Student: What surface of the target does this minibinder cover?

Tutor: The target is the bacterial UPF0235 protein A3G31_00635. The binder lies across an exposed strand, the end of a helix and nearby nonpolar side chains, reaching toward the C-terminal tail. Every structure and binding outcome here is computed, with nothing measured.

Student: The target sequence is: MQKTLLKIKVTPRSSKNEVKELSDGVLRIRLTSPPTEGKANEHLVKFLAEIFNIKKSDIRIVSGFKSREKLVEISAKSIQIPTIKKV

The starting binder, which is the initial running best, is: MSAEEIERKVRASFLAYSLITMQPIPEDLEEALRYLRRFRREFKRFMRKAFGLSPEEERIMDRLIDKYFEKIIREGSGSAERLKEAFERVFQ

Predicted structure:
């Protein structure tokens, strides 16, 4: 099992959820959430799960719970393969 | 965004996406090829969901990603080991 640490900078109160920039090991992410830490953290985990196609349980905020700068751990076991075979 | 900006995002995102999601490429050539085709599909999906691309921007991105993976497959056609080497080279 592999664990990856991501440095993430969050901008809340945006018009949409999106990655603004990805450089130097930092993900700059815009979220629609208000800046309240509980809601922003919930939105972040949901967005990361969606874009990386992984479970929310694979994502853990390690530090920066009250900060726009966060350290996030992703535990990737394997890529889940959708069933695409048609008979 | 311009085609040049899309290409920069594709290259930067590929490196980061690979670090987060990539599993060891299978030792068997046919399995390695199937894995890489799946990886390409999922990377395209990531790009579409992460960056909010317009339909035209998505088409440009799709062509660029296909071009890079065709190069990987062409250069690595002999073995899974060659595919691994080509994969590492193409995005440098």
């Amino acid at each position: 099992m592999q664990k990856t640490l991501l440095k993430i900078k969050v901008t809340p109160r945006s018009s949409k959820n999106e990655v603004k920039e990805l450089s130097d090991g930092v993900l700059r992410i815009r979220l629609t959430s208000p800046p309240t830490e509980g809601k922003a953290n919930e939105h972040l985990v949901k967005f990361l799960a969606e874009i990386f196609n992984i479970k929310k349980s694979d994502i853990r905020i390690v530090s920066g719970f009250k900060s726009r700068e966060k350290l996030v751990e992703i535990s990737a076991k394997s890529i889940q393969i959708p069933t695409i075979k048609k008979v | 965004m311009s085609a040049e900006e899309i290409e920069r995002k594709v290259r930067a995102s590929f490196l980061a996406y690979s670090l987060i999601t990539m599993q060891p490429i299978p030792e068997d050539l046919e399995e390695a090829l199937r894995y890489l085709r799946r990886f390409r599909r999922e990377f395209k999906r990531f790009m579409r969901k992460a960056f909010g691309l317009s339909p035209e921007e998505e088409r440009i991105m799709d062509r660029l990603i296909d071009k890079y993976f065709e190069k990987i497959i062409r250069e690595g056609s002999g073995s899974a080991e060659r595919l691994k080497e080509a994969f590492e080279r193409v995005f440098q």

The first candidate carries R41Q and K49E in the binder's second helix. R41 has no steady target contact, while K49 rests against target E50 and I51 and forms a salt bridge with E50. What is the net effect on binding?

Tutor: A large predicted loss, with no reliable pose. Glutamate would replace attraction to target E50 with repulsion, a plausible cause, though R41Q may contribute.

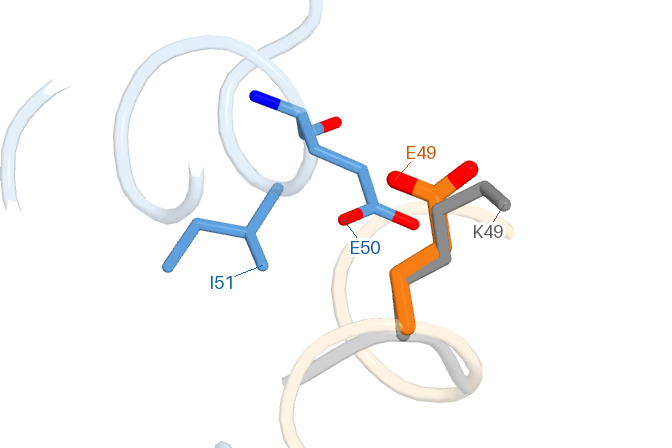
K49E beside target E50 and I51, overlaid on the earlier pose, with the old side chain gray, the new one orange and target residues blue. Here and below, any dashes link polar atoms that lie close in one sampled model; some don't hold up in repeat predictions, and the text doesn't count them.

Student: Also in the second helix, R38 grazes target I81, while A50 makes a backbone hydrogen bond with target V19 and sits against V19 and I51. Would you expect R38G with A50D to help?

Tutor: No, the pair should hinder engagement severely, and the binder has no dependable placement. Aspartate probably puts a charge in a snug nonpolar spot, and glycine may also weaken the helix.

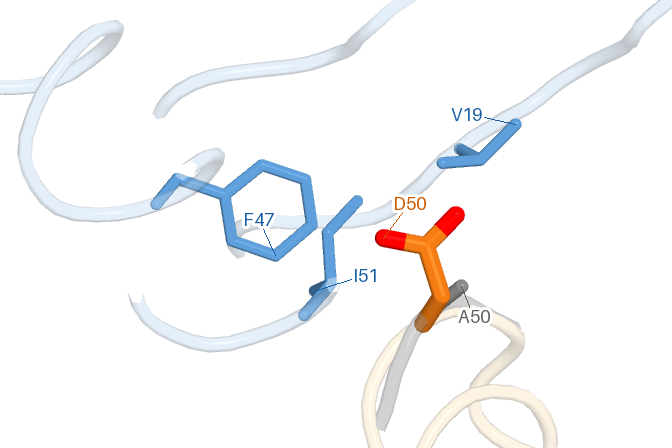
A50D overlaid on the earlier pose, with target V19, F47 and I51.

Student: Binder L19, in the first helix, only brushes target T4, and F51, in the loop after the second helix, leans on target V19. Would L19A with F51Y disrupt binding?

Tutor: No, predicted binding improves. A19 still brushes T4, and Y51 keeps an aromatic ring on V19. With the contacts unchanged, the source of the gain is unclear. Both substitutions enter the running best.

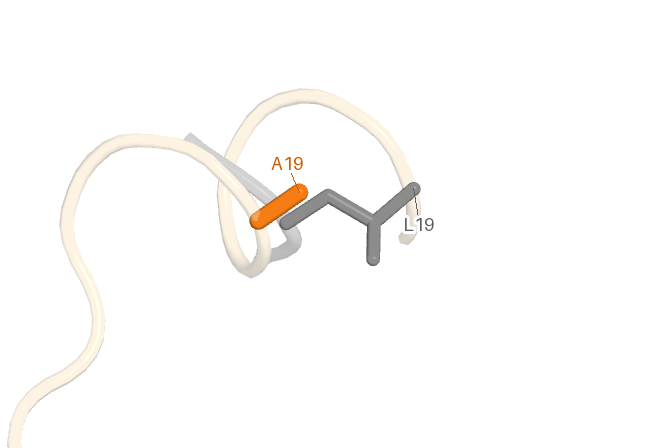
L19A, with no target residue near enough to draw.

Student: A12 in the binder's first helix makes slight contact with target L22, as loop residue G52 does with target K16. Does A12L with G52R improve binding?

Tutor: No, it makes predicted binding worse. L12 now presses on L22 and R52 on K16, and in a shifted pose binder R8 and K9 form salt bridges with target E21. Arginine beside a lysine may be electrostatically unfavorable, but the substitutions aren't separated. Added contacts don't guarantee a better design, and neither substitution is kept.

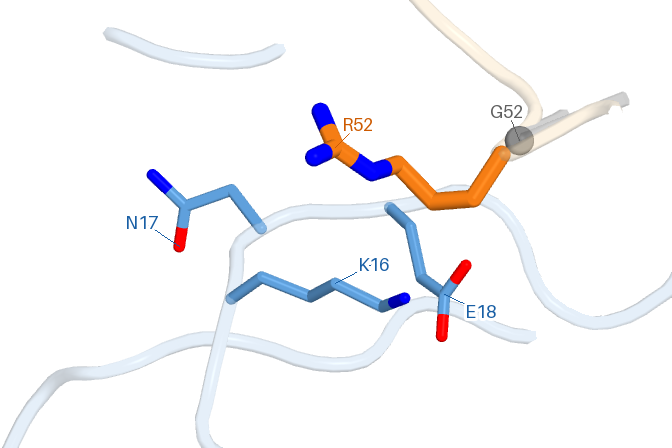
G52R with target K16, N17 and E18.

Student: I65, in the binder's third helix, has no lasting contact with the target. Is binding diminished in the I65V candidate?

Tutor: No, it is predicted to be enhanced. V65 also stays off the target, so contacts don't explain this; the smaller side chain might adjust the binder's internal packing. I65V joins the running best.

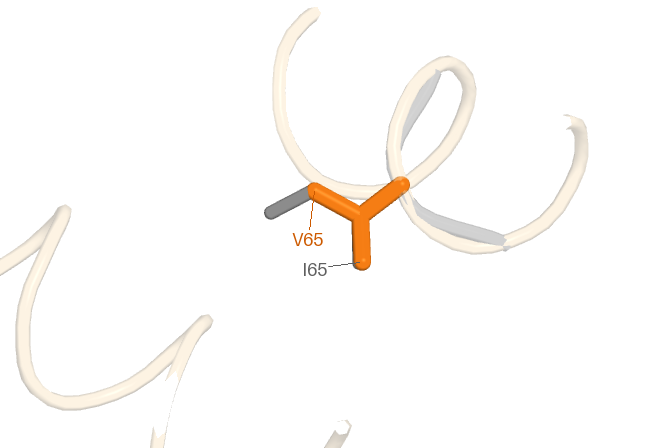
I65V, with the old binder overlaid on the new pose and no target residue in range.

Student: I20 in the binder's first helix nestles against target L6, F52 and I74, and E42 in the second hydrogen bonds to target N53. Should I20L with E42R be avoided?

Tutor: Yes, computed binding drops sharply. L20 keeps F52 but trades L6 and I74 for T4 and a backbone hydrogen bond with target Q80. R42 loses its hold on the target. Isoleucine's branching may fit this patch better, or the lost bond to N53 may matter more.

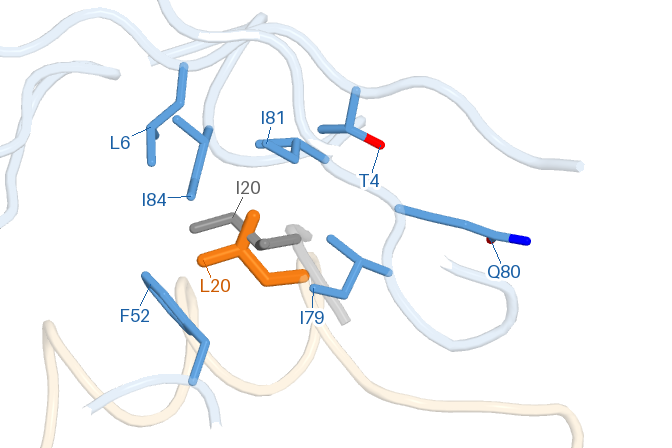
I20L among target T4, L6, F52, I79, Q80, I81 and I84.

Student: A16 in the binder's first helix touches target L22, and G52 still skims target K16. What is the net effect of A16L with G52S?

Tutor: A large predicted gain. L16 spans target L22 and F52, while S52 lies against K16 and hydrogen bonds to target E18. Binder A12 settles onto L22 and A19 gains a backbone hydrogen bond to target S78, although binder R45 loses its bond to the backbone of target E50. Leucine probably fills spare nonpolar space while serine supplies a compact polar partner. The credit can't be divided, and both are carried forward.

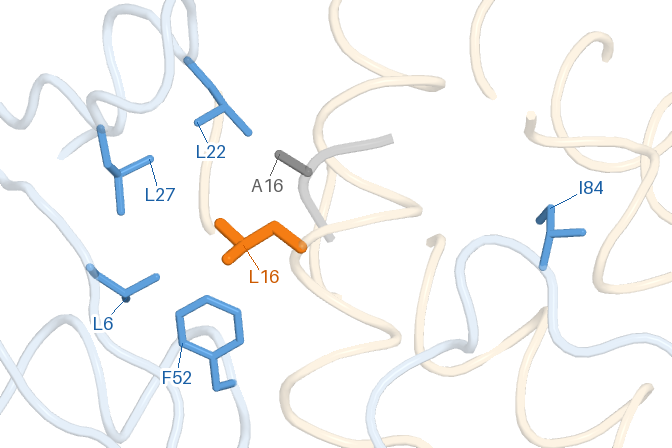
A16L with target L6, L22, L27, F52 and I84.

Student: The binder's loop residue Y51 rests on target V19. Would you expect Y51K to help?

Tutor: No, it should hinder engagement greatly. K51 leaves V19 and only grazes target K16, N17 and E18. Binder A50 loses target I51, and S52 loses K16 and E18, while binder K49 picks up I51 and the backbone of target E50. Since both phenylalanine and tyrosine cover V19, a ring here likely steadies the whole loop.

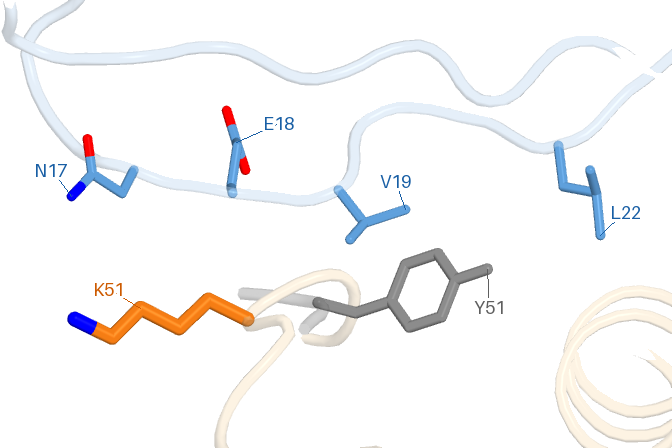
Y51K with target N17, E18, V19 and L22.

Student: Binder A50 bonds to the backbone of target V19 and fits against V19 and I51, while the terminal Q92 touches target I84. Would A50Y with Q92N disrupt binding?

Tutor: Yes, modelled binding is badly disrupted, and no trustworthy pose emerges. Taken with the A50D candidate, this suggests a space too tight and nonpolar for either a ring or a charge, though each came with another substitution.

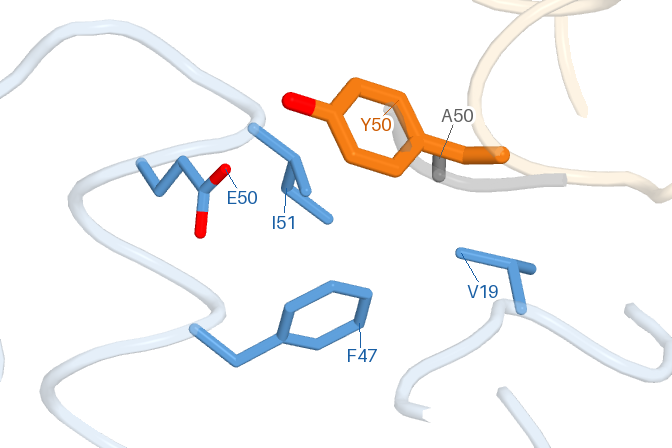
A50Y with target V19, F47, E50 and I51.

Student: Neither F14 in the binder's first helix nor E81 in its fourth stays in touch with the target. Does F14K with E81R improve binding?

Tutor: No, the prediction is roughly neutral. Neither new side chain engages the target. The pose shifts, binder A19 moves its backbone hydrogen bond from target S78 to Q2, and binder M22 and P24 let go of target I79. Those tail contacts seem dispensable. The running best is unchanged.

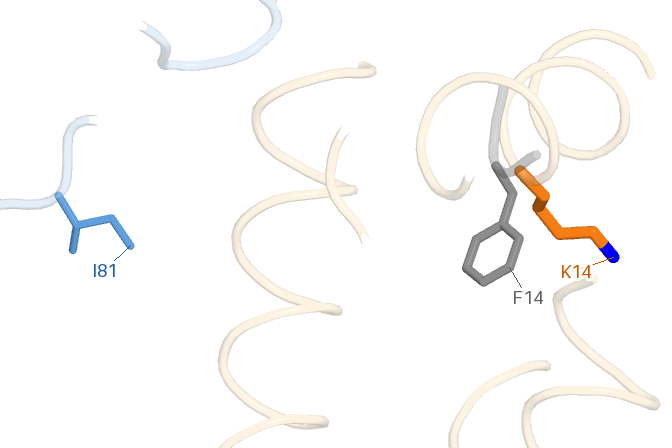
F14K with target I81.

Student: E57 and L64, in the binder's third helix, also lack steady target contacts. Is binding diminished by E57D with L64I?

Tutor: No, it is expected to stay about the same. Both substitutions preserve the side chain's character and remain off the interface, which probably explains the indifference. Neither is adopted.

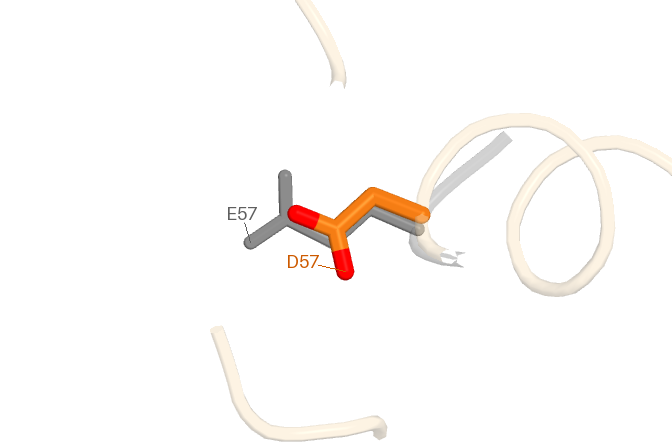
E57D, with no target residue close enough to show.

Student: In the binder's first helix, K9 hydrogen bonds to the backbone of target K20, and A12 lies on target L22. Should K9R with A12R be avoided?

Tutor: Not necessarily; it is predicted to be neutral. R9 keeps the bond to K20, and R12 bonds to the backbone of L22 while lying along L22 and target S23. Meanwhile binder P24 loses target I79 and S52 loses target K16. Gains and losses may cancel, and the running best stands.

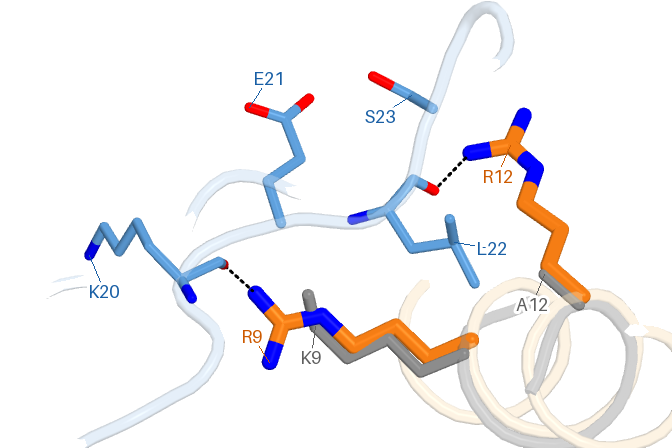
A12R and K9R with target K20, E21, L22 and S23.

Student: Binder F14 has no steady target partner, whereas F46 in the second helix sits against target I51 and F52. What is the net effect of F14L with F46E?

Tutor: A large loss in predicted binding, without a credible pose. Position 14 tolerated lysine, so suspicion falls on F46E, which would put a carboxylate against nonpolar side chains.

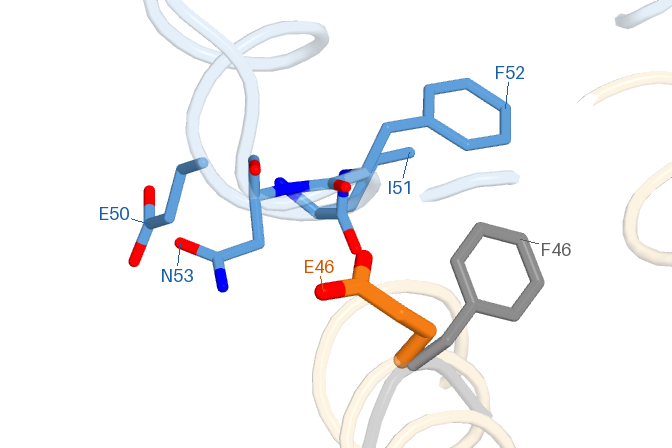
F46E overlaid on the earlier pose, with target E50, I51, F52 and N53.

Student: Binder F46 covers target I51 and F52, and S52 touches target K16 and bonds to E18. Would you expect F46R with S52A to help?

Tutor: No, it should hinder engagement severely. In a different pose, R46 bonds to the backbone of target S78 and Q80 and touches I79, while A52 has no steady contact. Either charge at position 46 accompanies a large predicted loss, suggesting that the patch needs a nonpolar partner, though losing serine's hydroxyl may hurt too.

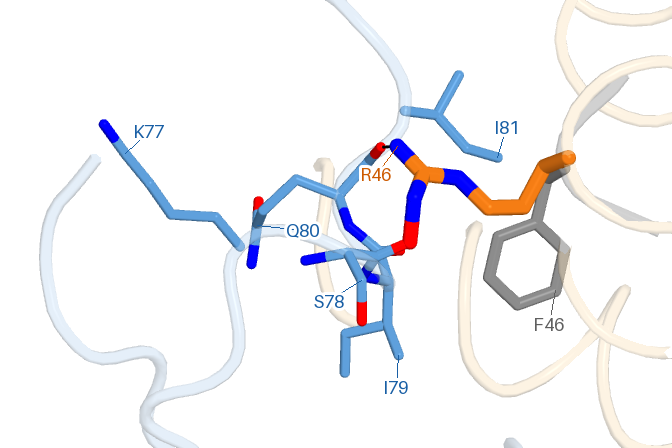
F46R with target K77, S78, I79, Q80 and I81, the old binder overlaid on the new pose.

Student: P24, in the loop after the binder's first helix, rests on target I79, and binder E81 has no regular contact. Would P24A with E81R disrupt binding?

Tutor: No, predicted binding looks undisturbed. Neither new residue holds the target, and the shifted pose loses the backbone hydrogen bonds from binder A19 to target S78 and binder M22 to target I79. Again the tail appears to contribute little. The pair isn't kept.

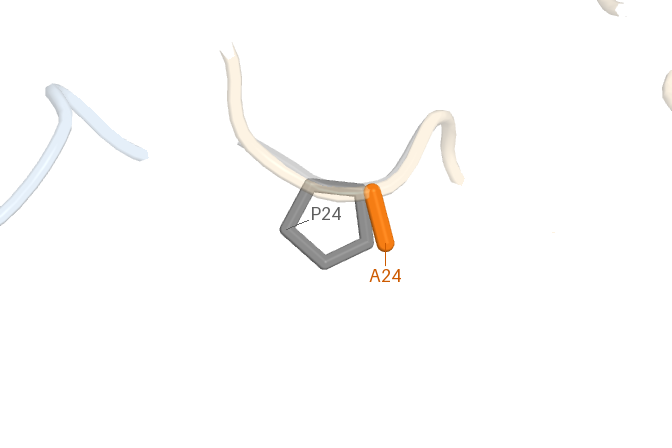
P24A, with the old binder overlaid on the new pose and no target residue in range.

Student: T21 in the binder's first helix lightly touches target F52 and S78, and E88 in the fourth contacts target P82. Does T21V with E88K improve binding?

Tutor: No, the computed result is about even. V21 still grazes F52, K88 leaves P82, and a shift in pose breaks those same backbone bonds to S78 and I79. These contacts are probably peripheral, and the running best stays.

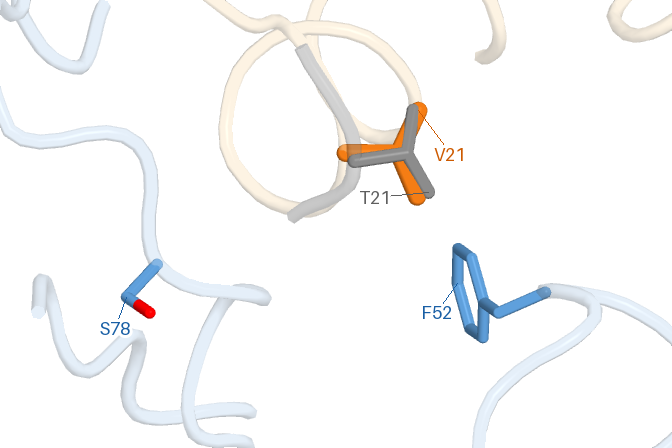
T21V with target F52 and S78.

Student: Which design comes out best overall?

Tutor: The one carrying A16L, L19A, F51Y, G52S and I65V. Its modelled interface is confident, and its predicted binding is far better than the start's.

Its sequence is: MSAEEIERKVRASFLLYSAITMQPIPEDLEEALRYLRRFRREFKRFMRKAYSLSPEEERIMDRLVDKYFEKIIREGSGSAERLKEAFERVFQ

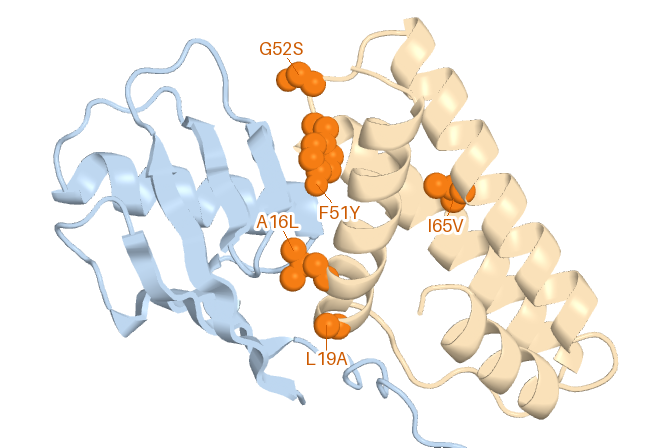
The final complex, with the target pale blue, the binder pale orange and side chains that differ from the start as orange spheres.

Student: So what does this target want from a binder?

Tutor: The predictions favor nonpolar cover for target L22, I51, F52 and I74, supplied by binder L16, Y17, I20 and F46. Along the target's exposed strand, they favor a small A50 bonding to the backbone of V19, an aromatic residue at position 51 on that valine, a compact polar S52 reaching E18, and lysine or arginine at position 9 bonding to the backbone of K20. Valine is favored over isoleucine at binder position 65, for unclear reasons, while contacts with the target's tail look negotiable.

They disfavor lysine at binder position 51 and, judging from paired substitutions, charge at 46, charge or bulk at 50, glutamate at 49 facing target E50, and replacing I20 and E42 together with leucine and arginine.